# Nanobody substitutions against a BON domain-containing protein

The target is a BON domain-containing protein from Flavobacterium sp.

Target sequence: MEENKIVQEIIENNIDFNLNVNTVNVSVIGNNVTLKGIVYSNEEKDQIENIAWNAYGVKSVSNQLSIYNETTNKRFYNSLI

Starting nanobody, numbered sequentially rather than by an antibody scheme: QVQLVESGGGLVQAGGSLRLACIASGRTRGILEMAWFRQAPGKEREFVAAIVWSRGTTYYGESVKGRFTISRDNAKNTVYLQMNRLKPEDTAVYFCAALKINVDSDNPYDGTDFWGQGTQVTVSS

The two are predicted to dock like this:
């Protein structure tokens, strides 16, 4: 459990250091990493997956990141209340 | 938990300008968008402007386009609304809102909204 949190924080910090994205959630269970949230290109999606793979001890990465879509990203604009 | 605190409201004559600020604090990681809404007495809450936090893309309601500008200061977790050429119909309580994404949902856009207490703007003729 504490090892999972340490790996999670290392990955999160590397994402913050290398990309201007604050909408990524990293979940670590055992040697398995799950990535969820919103990024702004396929290149960022791949780069974040590579960051996760490079963390010590990681054996699998489930990349569930969604790419920012201008049609759906106007959440407040499209919400009339 | 995200706390939003607005400031900068007040009384101004028509044609004047005001600048609102909204400071976000608490667990602000995951905020996708921040926005301003307003509500005049007897009316429904109206969208004013929004900004995409990570990229700075902005959107405006039709009634304020060209007169209001939303902006942000990432270092201060602050969003601003510059209001120029104010009209009496701009009189309202202005609310800051933030959308934090929901990573546990099939749709991360189905997140949690956080709202400030509001700041009164009154434009006299």
């Amino acid at each position: 459990m504490e090892e999972n949190k340490i790996v999670q924080e290392i990955i999160e910090n590397n994402i913050d250091f290398n990309l201007n994205v604050n909408t990524v959630n990293v979940s670590v269970i055992g040697n398995n990493v799950t990535l969820k949230g919103i990024v702004y290109s396929n290149e960022e999606k791949d780069q974040i997956e590579n960051i996760a793979w490079n963390a010590y001890g990681v054996k699998s990465v489930s990349n569930q990141l969604s790419i920012y879509n201008e049609t759906t990203n106007k959440r407040f604009y499209n919400s009339l209340i | 938990q995200v706390q939003l605190v607005e400031s900068g409201g007040g009384l101004v004559q028509a044609g004047g300008s005001l600048r609102l600020a909204c400071i976000a604090s608490g667990r602000t990681r995951g905020i996708l968008e921040m926005a301003w809404f307003r509500q005049a007495p007897g009316k429904e809450r109206e969208f004013v402007a929004a900004i995409v936090w990570s990229r700075g893309t902005t959107y405006y309601g039709e009634s304020v386009k060209g007169r209001f500008t939303i902006s942000r200061d990432n270092a201060k977790n602050t969003v601003y609304l510059q209001m120029n050429r104010l009209k009496p119909e701009d009189t309202a309580v202005y609310f800051c809102a933030a959308l934090k994404i929901n990573v546990d949902s099939d749709n991360p856009y189905d997140g949690t909204d956080f709202w400030g207490q509001g700041t009164q703007v009154t434009v006299s003729s």

Every structure and binding outcome here is computed, and none is measured in the laboratory.

## p.Gly30Ser, p.Tyr59Lys and p.Val103Ile

In the binder, Gly30 (CDR1) makes a backbone hydrogen bond with target Asn22, Tyr59 (CDR2) rests against target Lys74, and Val103 (CDR3) meets target Asn25. Is binding preserved, improved or reduced after all three substitutions?

Prediction: Preserved.

Ser30 and Ile103 keep the old contacts, while Lys59 forms a salt bridge with target Glu70 and touches target Tyr77. Gains and losses may cancel. The starting nanobody remains the working design.

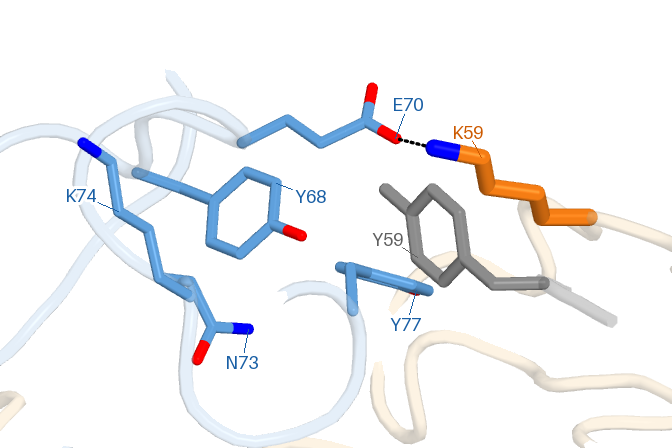
p.Tyr59Lys near target Glu70, Lys74 and Tyr77, with the old side chain gray, the new one orange and target residues blue. Each close-up shows one of several predicted models, with close polar atoms joined by dashes; only those that persist from model to model count as bonds in the text.

## p.Gly30Glu, p.Leu32Ile and p.Leu99Lys

Binder Gly30 bonds to target Asn22, Leu32 (CDR1) contacts target Thr23, Ile38 and Tyr68, and Leu99 (CDR3) lies against target Arg75 and Phe76. Where does this mutant belong: stronger binder, weaker binder or no change?

Prediction: No change.

Glu30 keeps the backbone bond and adds a hydrogen bond to target Asn25. Ile32 retains only target Thr23, and Lys99 has no lasting partner. The added bond may offset the lost packing. None is carried forward.

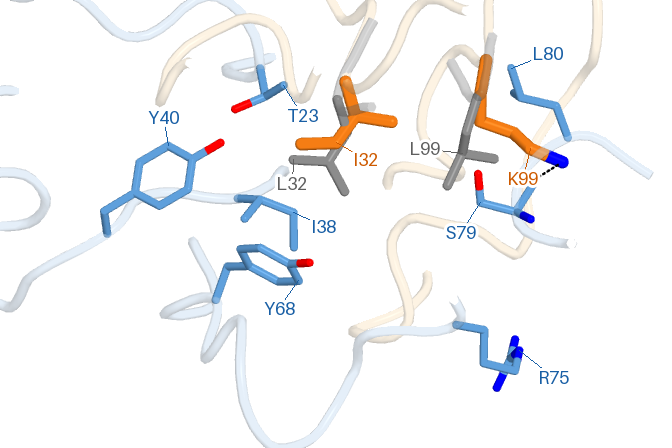
p.Leu32Ile and p.Leu99Lys near target Thr23, Ile38, Tyr68 and Arg75.

## p.Leu32Thr

Binder Leu32, against target Thr23, Ile38 and Tyr68, now changes alone. Does the mutant bind more tightly than the working design?

Prediction: No; binding is weaker.

The mutant has no reliable pose, so its contacts are unknown. Isoleucine was tolerated alongside other substitutions, which suggests that threonine is too small or polar for this greasy patch. Leucine stays.

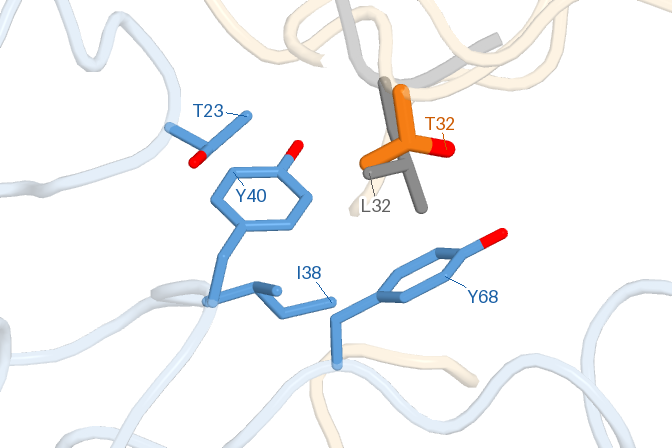
p.Leu32Thr near target Thr23, Ile38 and Tyr68.

## p.Gly111Glu

Binder Gly111, in CDR3, has no persistent contact with the target. What does glutamate here do to the interaction?

Prediction: It tightens the interaction.

Glu111 lies against target Ile38 and hydrogen-bonds to target Asn73. An acid probably suits this spot, close to target Lys74 and Arg75. Contacts also shift elsewhere: binder Glu33 gains a hydrogen bond to target Tyr68, while binder Arg29 loses its salt bridge to target Asp16. This mutant becomes the working design.

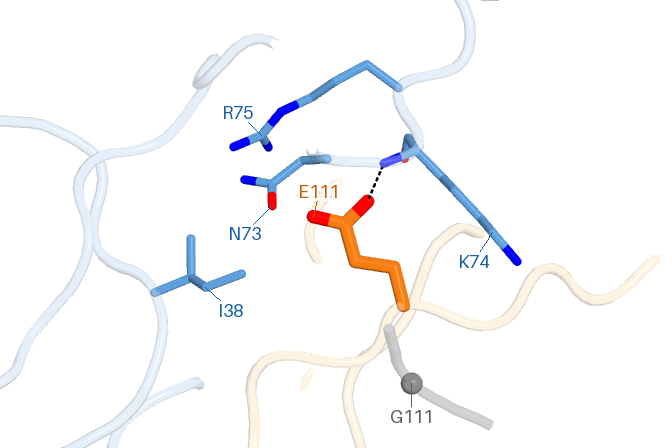
p.Gly111Glu near target Ile38, Asn73, Lys74 and Arg75.

## p.Trp53Arg

Binder Trp53, in CDR2, makes no consistent target contact. Does arginine preserve, improve or reduce binding?

Prediction: Reduced, by a large margin.

Arg53 forms a salt bridge with target Asp16, bonds to the backbone of target Asn20 and touches target Asn22. However, binder Ser105 and Asp106 lose backbone hydrogen bonds to target Asn25 and Lys36. In this setting, the new contacts may come at the expense of CDR3's grip. The substitution is dropped.

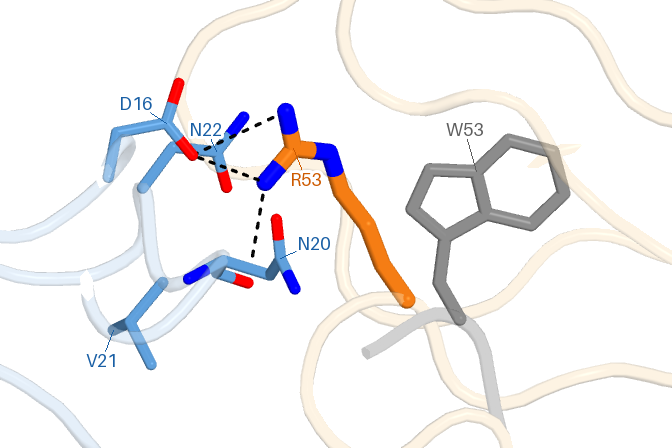
p.Trp53Arg near target Asp16, Asn20 and Asn22.

## p.Asp104Asn

Binder Asp104, in CDR3, only grazes target Asn25. Does removing its charge give a stronger binder, a weaker binder or no change?

Prediction: A much weaker binder.

Asn104 hydrogen-bonds to target Asn25, but the backbone bonds from binder Ser105 and Asp106 disappear, as does binder Val103's contact with target Val24. The aspartate may help hold the loop in shape, so it stays.

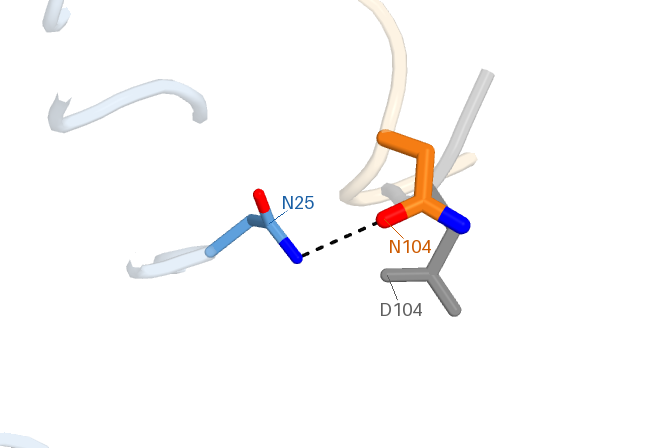
p.Asp104Asn near target Asn25, with the old binder laid onto the new pose.

## p.Asp106Gly

Binder Asp106, also in CDR3, hydrogen-bonds through its backbone to target Lys36. Is binding tighter with glycine?

Prediction: No; it is weaker.

Gly106 keeps that bond, but binder Ser105 and Pro108 lose hold of target Asn25, and binder Val103 leaves target Val24. Glycine's flexibility probably unsettles the loop. The working design is unchanged.

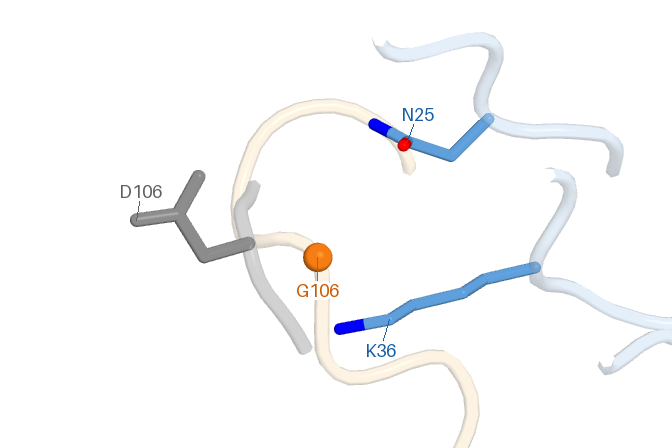
p.Asp106Gly near target Asn25 and Lys36.

## p.Ile101Thr

Binder Ile101, in CDR3, sits against target Thr23. What does threonine do to the interaction?

Prediction: It loosens the interaction greatly.

No trustworthy pose emerges, leaving the cause uncertain. Both side chains branch at the same carbon, so the likely loss is isoleucine's hydrophobic bulk. Isoleucine is kept.

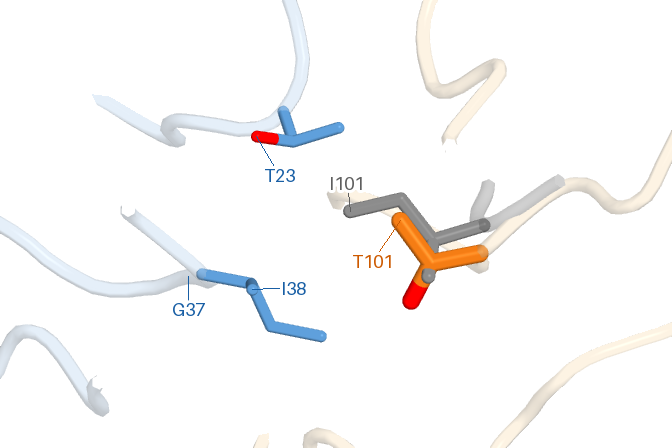
p.Ile101Thr near target Thr23, Gly37 and Ile38.

## p.Ala50Phe, p.Trp53Arg and p.Ser54Asp

In the binder's CDR2, Ala50 just brushes target Phe76, Trp53 has no steady partner, and Ser54 contacts target Tyr40. Is binding preserved, improved or reduced when all three change?

Prediction: Improved.

Phe50 nestles against Phe76 and Tyr77 of the target's helix, plausibly filling space that alanine left empty. Asp54 contacts target Val21, Asn22 and Tyr40 and hydrogen-bonds to that asparagine's backbone. Arg53, unfavorable alone, now scarcely reaches target Asn22. This mutant cannot apportion the credit, and all three substitutions enter the working design.

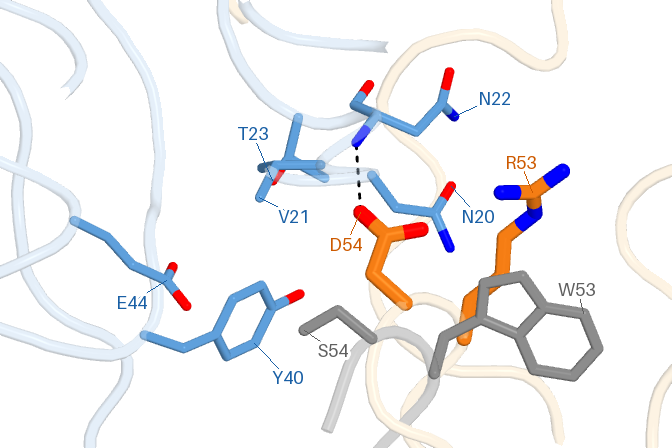
p.Ser54Asp and p.Trp53Arg near target Asn20, Val21, Asn22 and Tyr40.

## p.Asp54Ser

Binder Asp54 touches target Val21, Asn22 and Tyr40 and bonds to the target backbone. Which bin fits a return to serine: stronger binder, weaker binder or no change?

Prediction: A far weaker binder.

Ser54 keeps only target Tyr40, and binder Arg55 loses its bond to the backbone of target Asn20. This reversal isolates aspartate as important in this background, probably because its carboxylate reaches a backbone that serine misses. Asp54 stays.

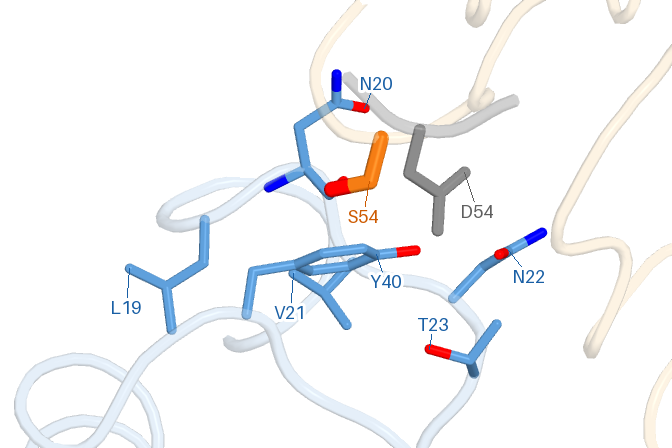
p.Asp54Ser near target Asn20, Val21, Asn22 and Tyr40.

## p.Leu99Met

Binder Leu99 lies against target Arg75 and Phe76. Does the methionine mutant bind more tightly than the working design?

Prediction: No, binding is essentially unchanged.

Met99 holds target Arg75 but not Phe76. As with the earlier lysine, a flexible chain seems to be accommodated here. Leucine remains.

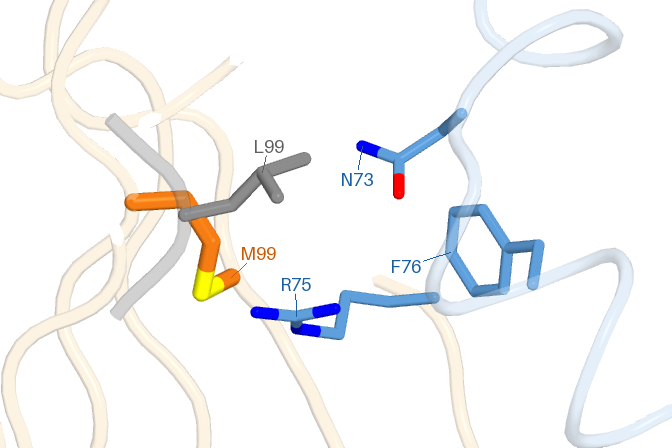
p.Leu99Met near target Arg75 and Phe76.

## p.Arg29Lys

Binder Arg29, in CDR1, hydrogen-bonds to the backbone of target Val24. How does lysine affect the interaction?

Prediction: Nothing notable happens; the interaction holds.

Lys29 preserves that bond and adds a salt bridge to target Glu12. Either long, basic side chain appears to serve, and the extra ion pair may be too exposed to water to matter. The working design keeps arginine.

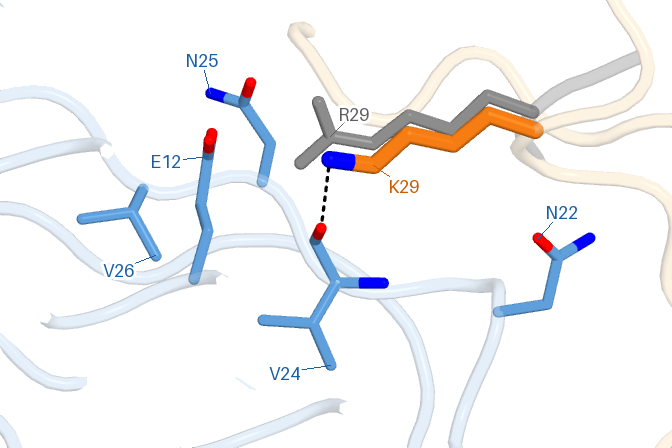
p.Arg29Lys near target Glu12 and Val24.

## p.Arg55Thr

Binder Arg55, in CDR2, bonds to the backbones of target Leu19 and Asn20, leans on target Tyr40 and forms a salt bridge with target Glu44. Does threonine preserve, improve or reduce binding?

Prediction: Improved.

Thr55 keeps only target Tyr40. Nearby, binder Arg53 settles against target Asn22 and binder Asp54 hydrogen-bonds to target Tyr40; farther off, binder Glu111 bonds to target Asn73. A compact residue may let its neighbors fit better, though the contacts do not fully explain the gain. This mutant becomes the working design.

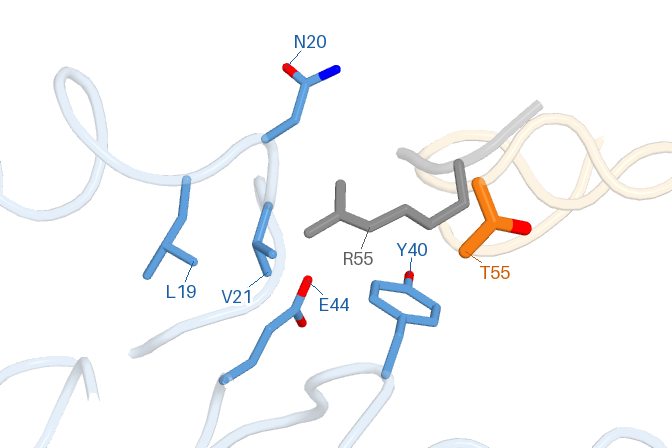
p.Arg55Thr near target Leu19, Asn20, Tyr40 and Glu44.

## p.Tyr59Asp

Binder Tyr59 now rests on Tyr77 and Leu80 in the target's helix. Does aspartate make a stronger binder, a weaker binder or no change?

Prediction: A weaker binder.

Asp59 hardly reaches target Tyr77. Tyrosine and the earlier lysine both offer enough carbon surface to lie against the helix, whereas aspartate is short and may also be repelled by target Glu70. Tyrosine stays.

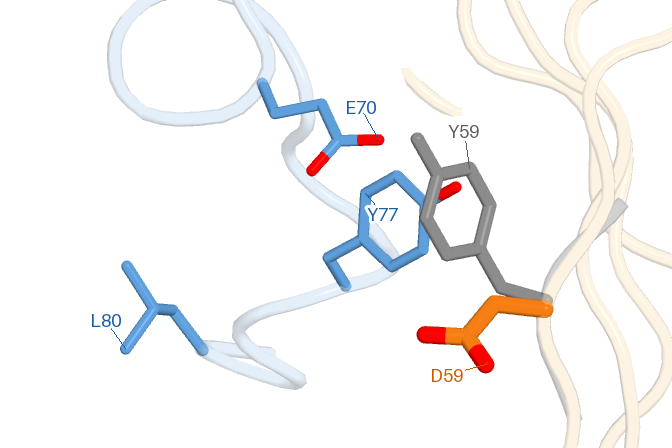
p.Tyr59Asp near target Glu70, Tyr77 and Leu80.

## p.Phe50Asp

Binder Phe50 meets the rings of target Phe76 and Tyr77. Is binding tighter with aspartate?

Prediction: No; it is much weaker.

Asp50 trades both contacts for a salt bridge with target Arg75, and binder Phe37, in the framework, loses target Ser79. The ion pair probably cannot repay the cost of placing a charge among aromatic rings. Phenylalanine is retained.

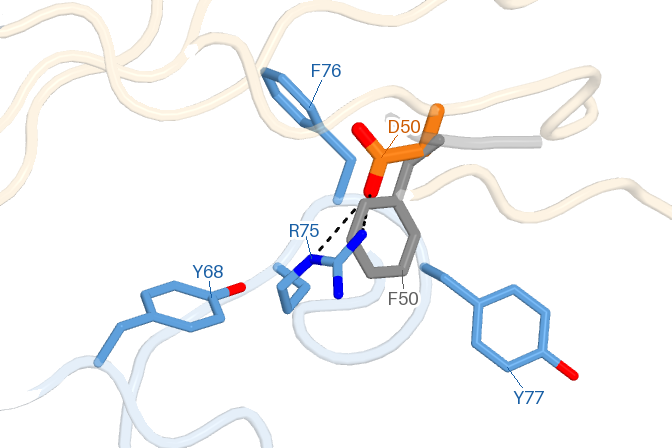
p.Phe50Asp near target Arg75, Phe76 and Tyr77.

## p.Arg29Thr

Binder Arg29 still bonds to the backbone of target Val24. What does threonine do to the interaction?

Prediction: It loosens the interaction.

Thr29 only skims target Asn22, and binder Gly30 and Asp54 each lose a hydrogen bond to that residue. Arginine and lysine both reach target Val24, so threonine is probably too short. Arg29 stays.

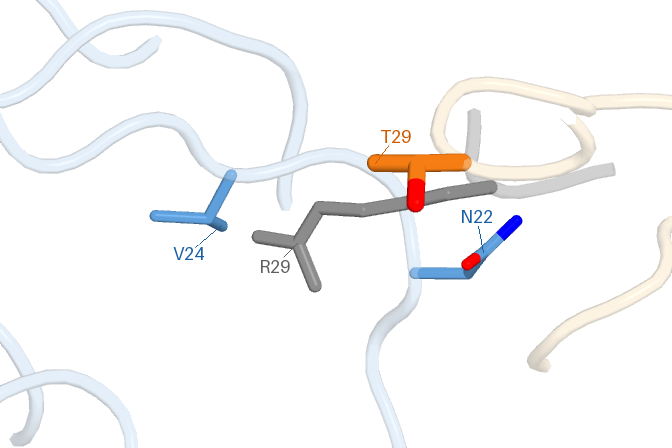
p.Arg29Thr near target Asn22 and Val24.

## p.Val52Ile

Binder Val52, in CDR2, touches target Tyr40 and Tyr68. Is binding preserved, improved or reduced with one more carbon?

Prediction: Reduced.

Ile52 contacts the same tyrosines, but binder Glu111 loses its hydrogen bonds to target Asn73 and the backbone of target Lys74. The local contacts do not explain this, although extra bulk could nudge the target out of position. Valine is kept.

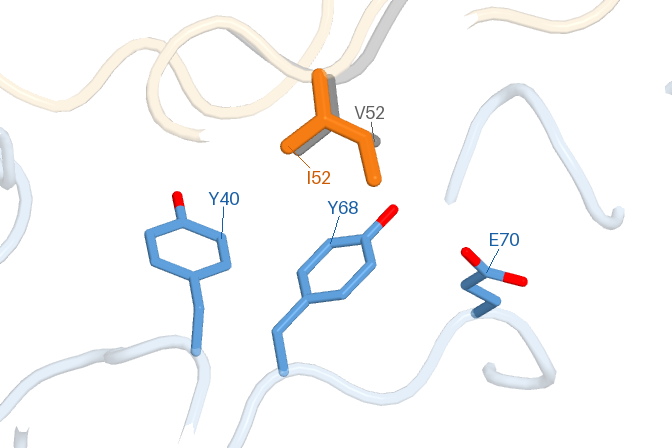
p.Val52Ile near target Tyr40 and Tyr68.

## p.Leu99Phe

Binder Leu99 now contacts target Lys74, Arg75 and Phe76. Where does phenylalanine fall: stronger binder, weaker binder or no change?

Prediction: A far weaker binder.

Phe99 keeps target Arg75 and Phe76, but binder Glu33 loses its contacts with both, including a hydrogen bond to the target backbone. Since methionine and lysine were tolerated in earlier backgrounds, the rigid ring probably crowds the site. Leucine stays.

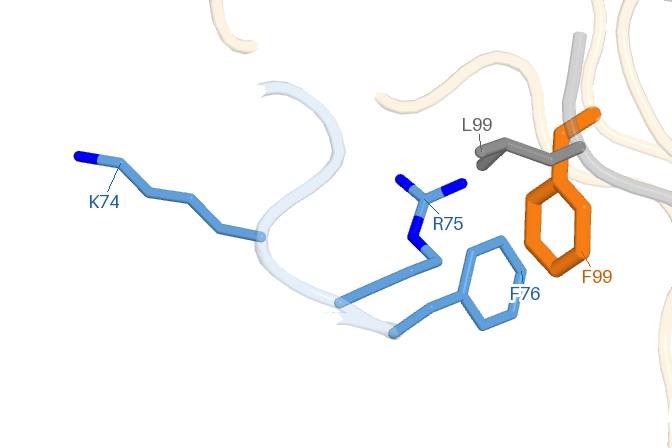
p.Leu99Phe near target Lys74, Arg75 and Phe76.

## p.Thr28Asn

Binder Thr28, in CDR1, makes only glancing contact with target Asn22. Does the asparagine mutant bind more tightly than the working design?

Prediction: No, binding is essentially unchanged.

Asn28 is just as peripheral, which probably explains why exchanging small polar residues matters little. It is not adopted.

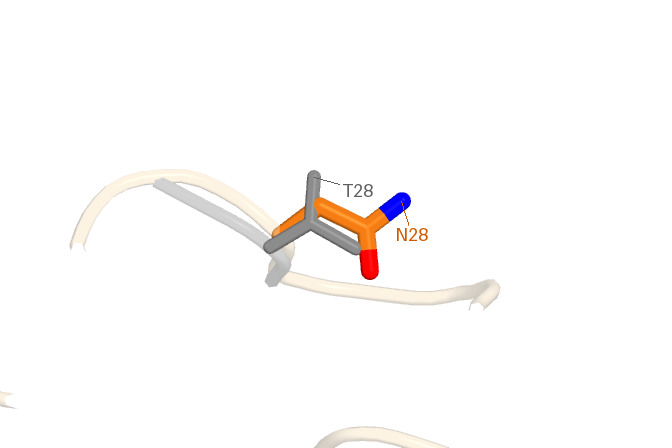
p.Thr28Asn, with no target residue close enough to be drawn.

## What this target wants from a binder

The best design carries p.Ala50Phe, p.Trp53Arg, p.Ser54Asp, p.Arg55Thr and p.Gly111Glu. Its modelled interface is confident, and it is predicted to bind far better than the starting nanobody.

Final sequence: QVQLVESGGGLVQAGGSLRLACIASGRTRGILEMAWFRQAPGKEREFVAFIVRDTGTTYYGESVKGRFTISRDNAKNTVYLQMNRLKPEDTAVYFCAALKINVDSDNPYDETDFWGQGTQVTVSS

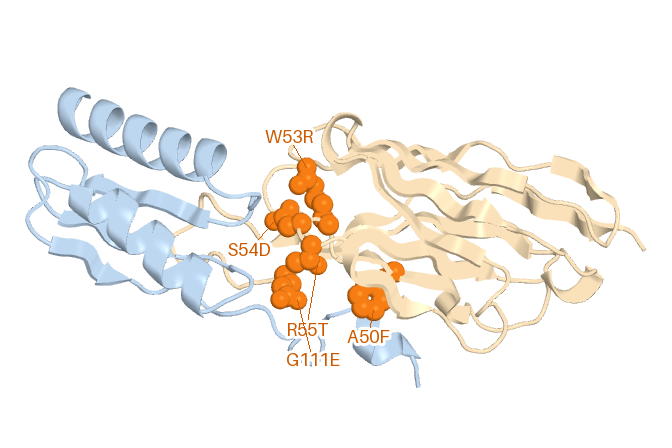
The final complex, with the target pale blue, the binder pale orange and side chains that differ from the start as orange spheres.

The predictions favor a hydrophobic cradle for the target helix bearing Phe76, Tyr77 and Leu80. Binder Phe50 and Tyr59 contribute to it, together with framework Phe37 and Phe47. Binder position 99 suits leucine or another flexible chain. Against target Thr23, Ile38, Tyr40 and Tyr68, the preference is for closely fitted aliphatic residues: binder Leu32, Val52 and Ile101.

Polar groups are favored in specific places. Binder Asp54 engages target Asn22 and Tyr40, with a compact Thr55 beside it, and binder Glu111 meets target Asn73, Lys74 and Arg75. Binder position 29 needs a long, basic side chain to reach the backbone of target Val24. Binder Asp104 and Asp106 are worth keeping, probably for the shape of CDR3.

In the binder, the predictions argue against aspartate at 50 or 59, threonine at 29, 32 or 101, extra bulk at 52, a ring at 99, and arginine at 53 without its accompanying substitutions. A new salt bridge or hydrogen bond is not enough to improve predicted binding when the surrounding contacts give way.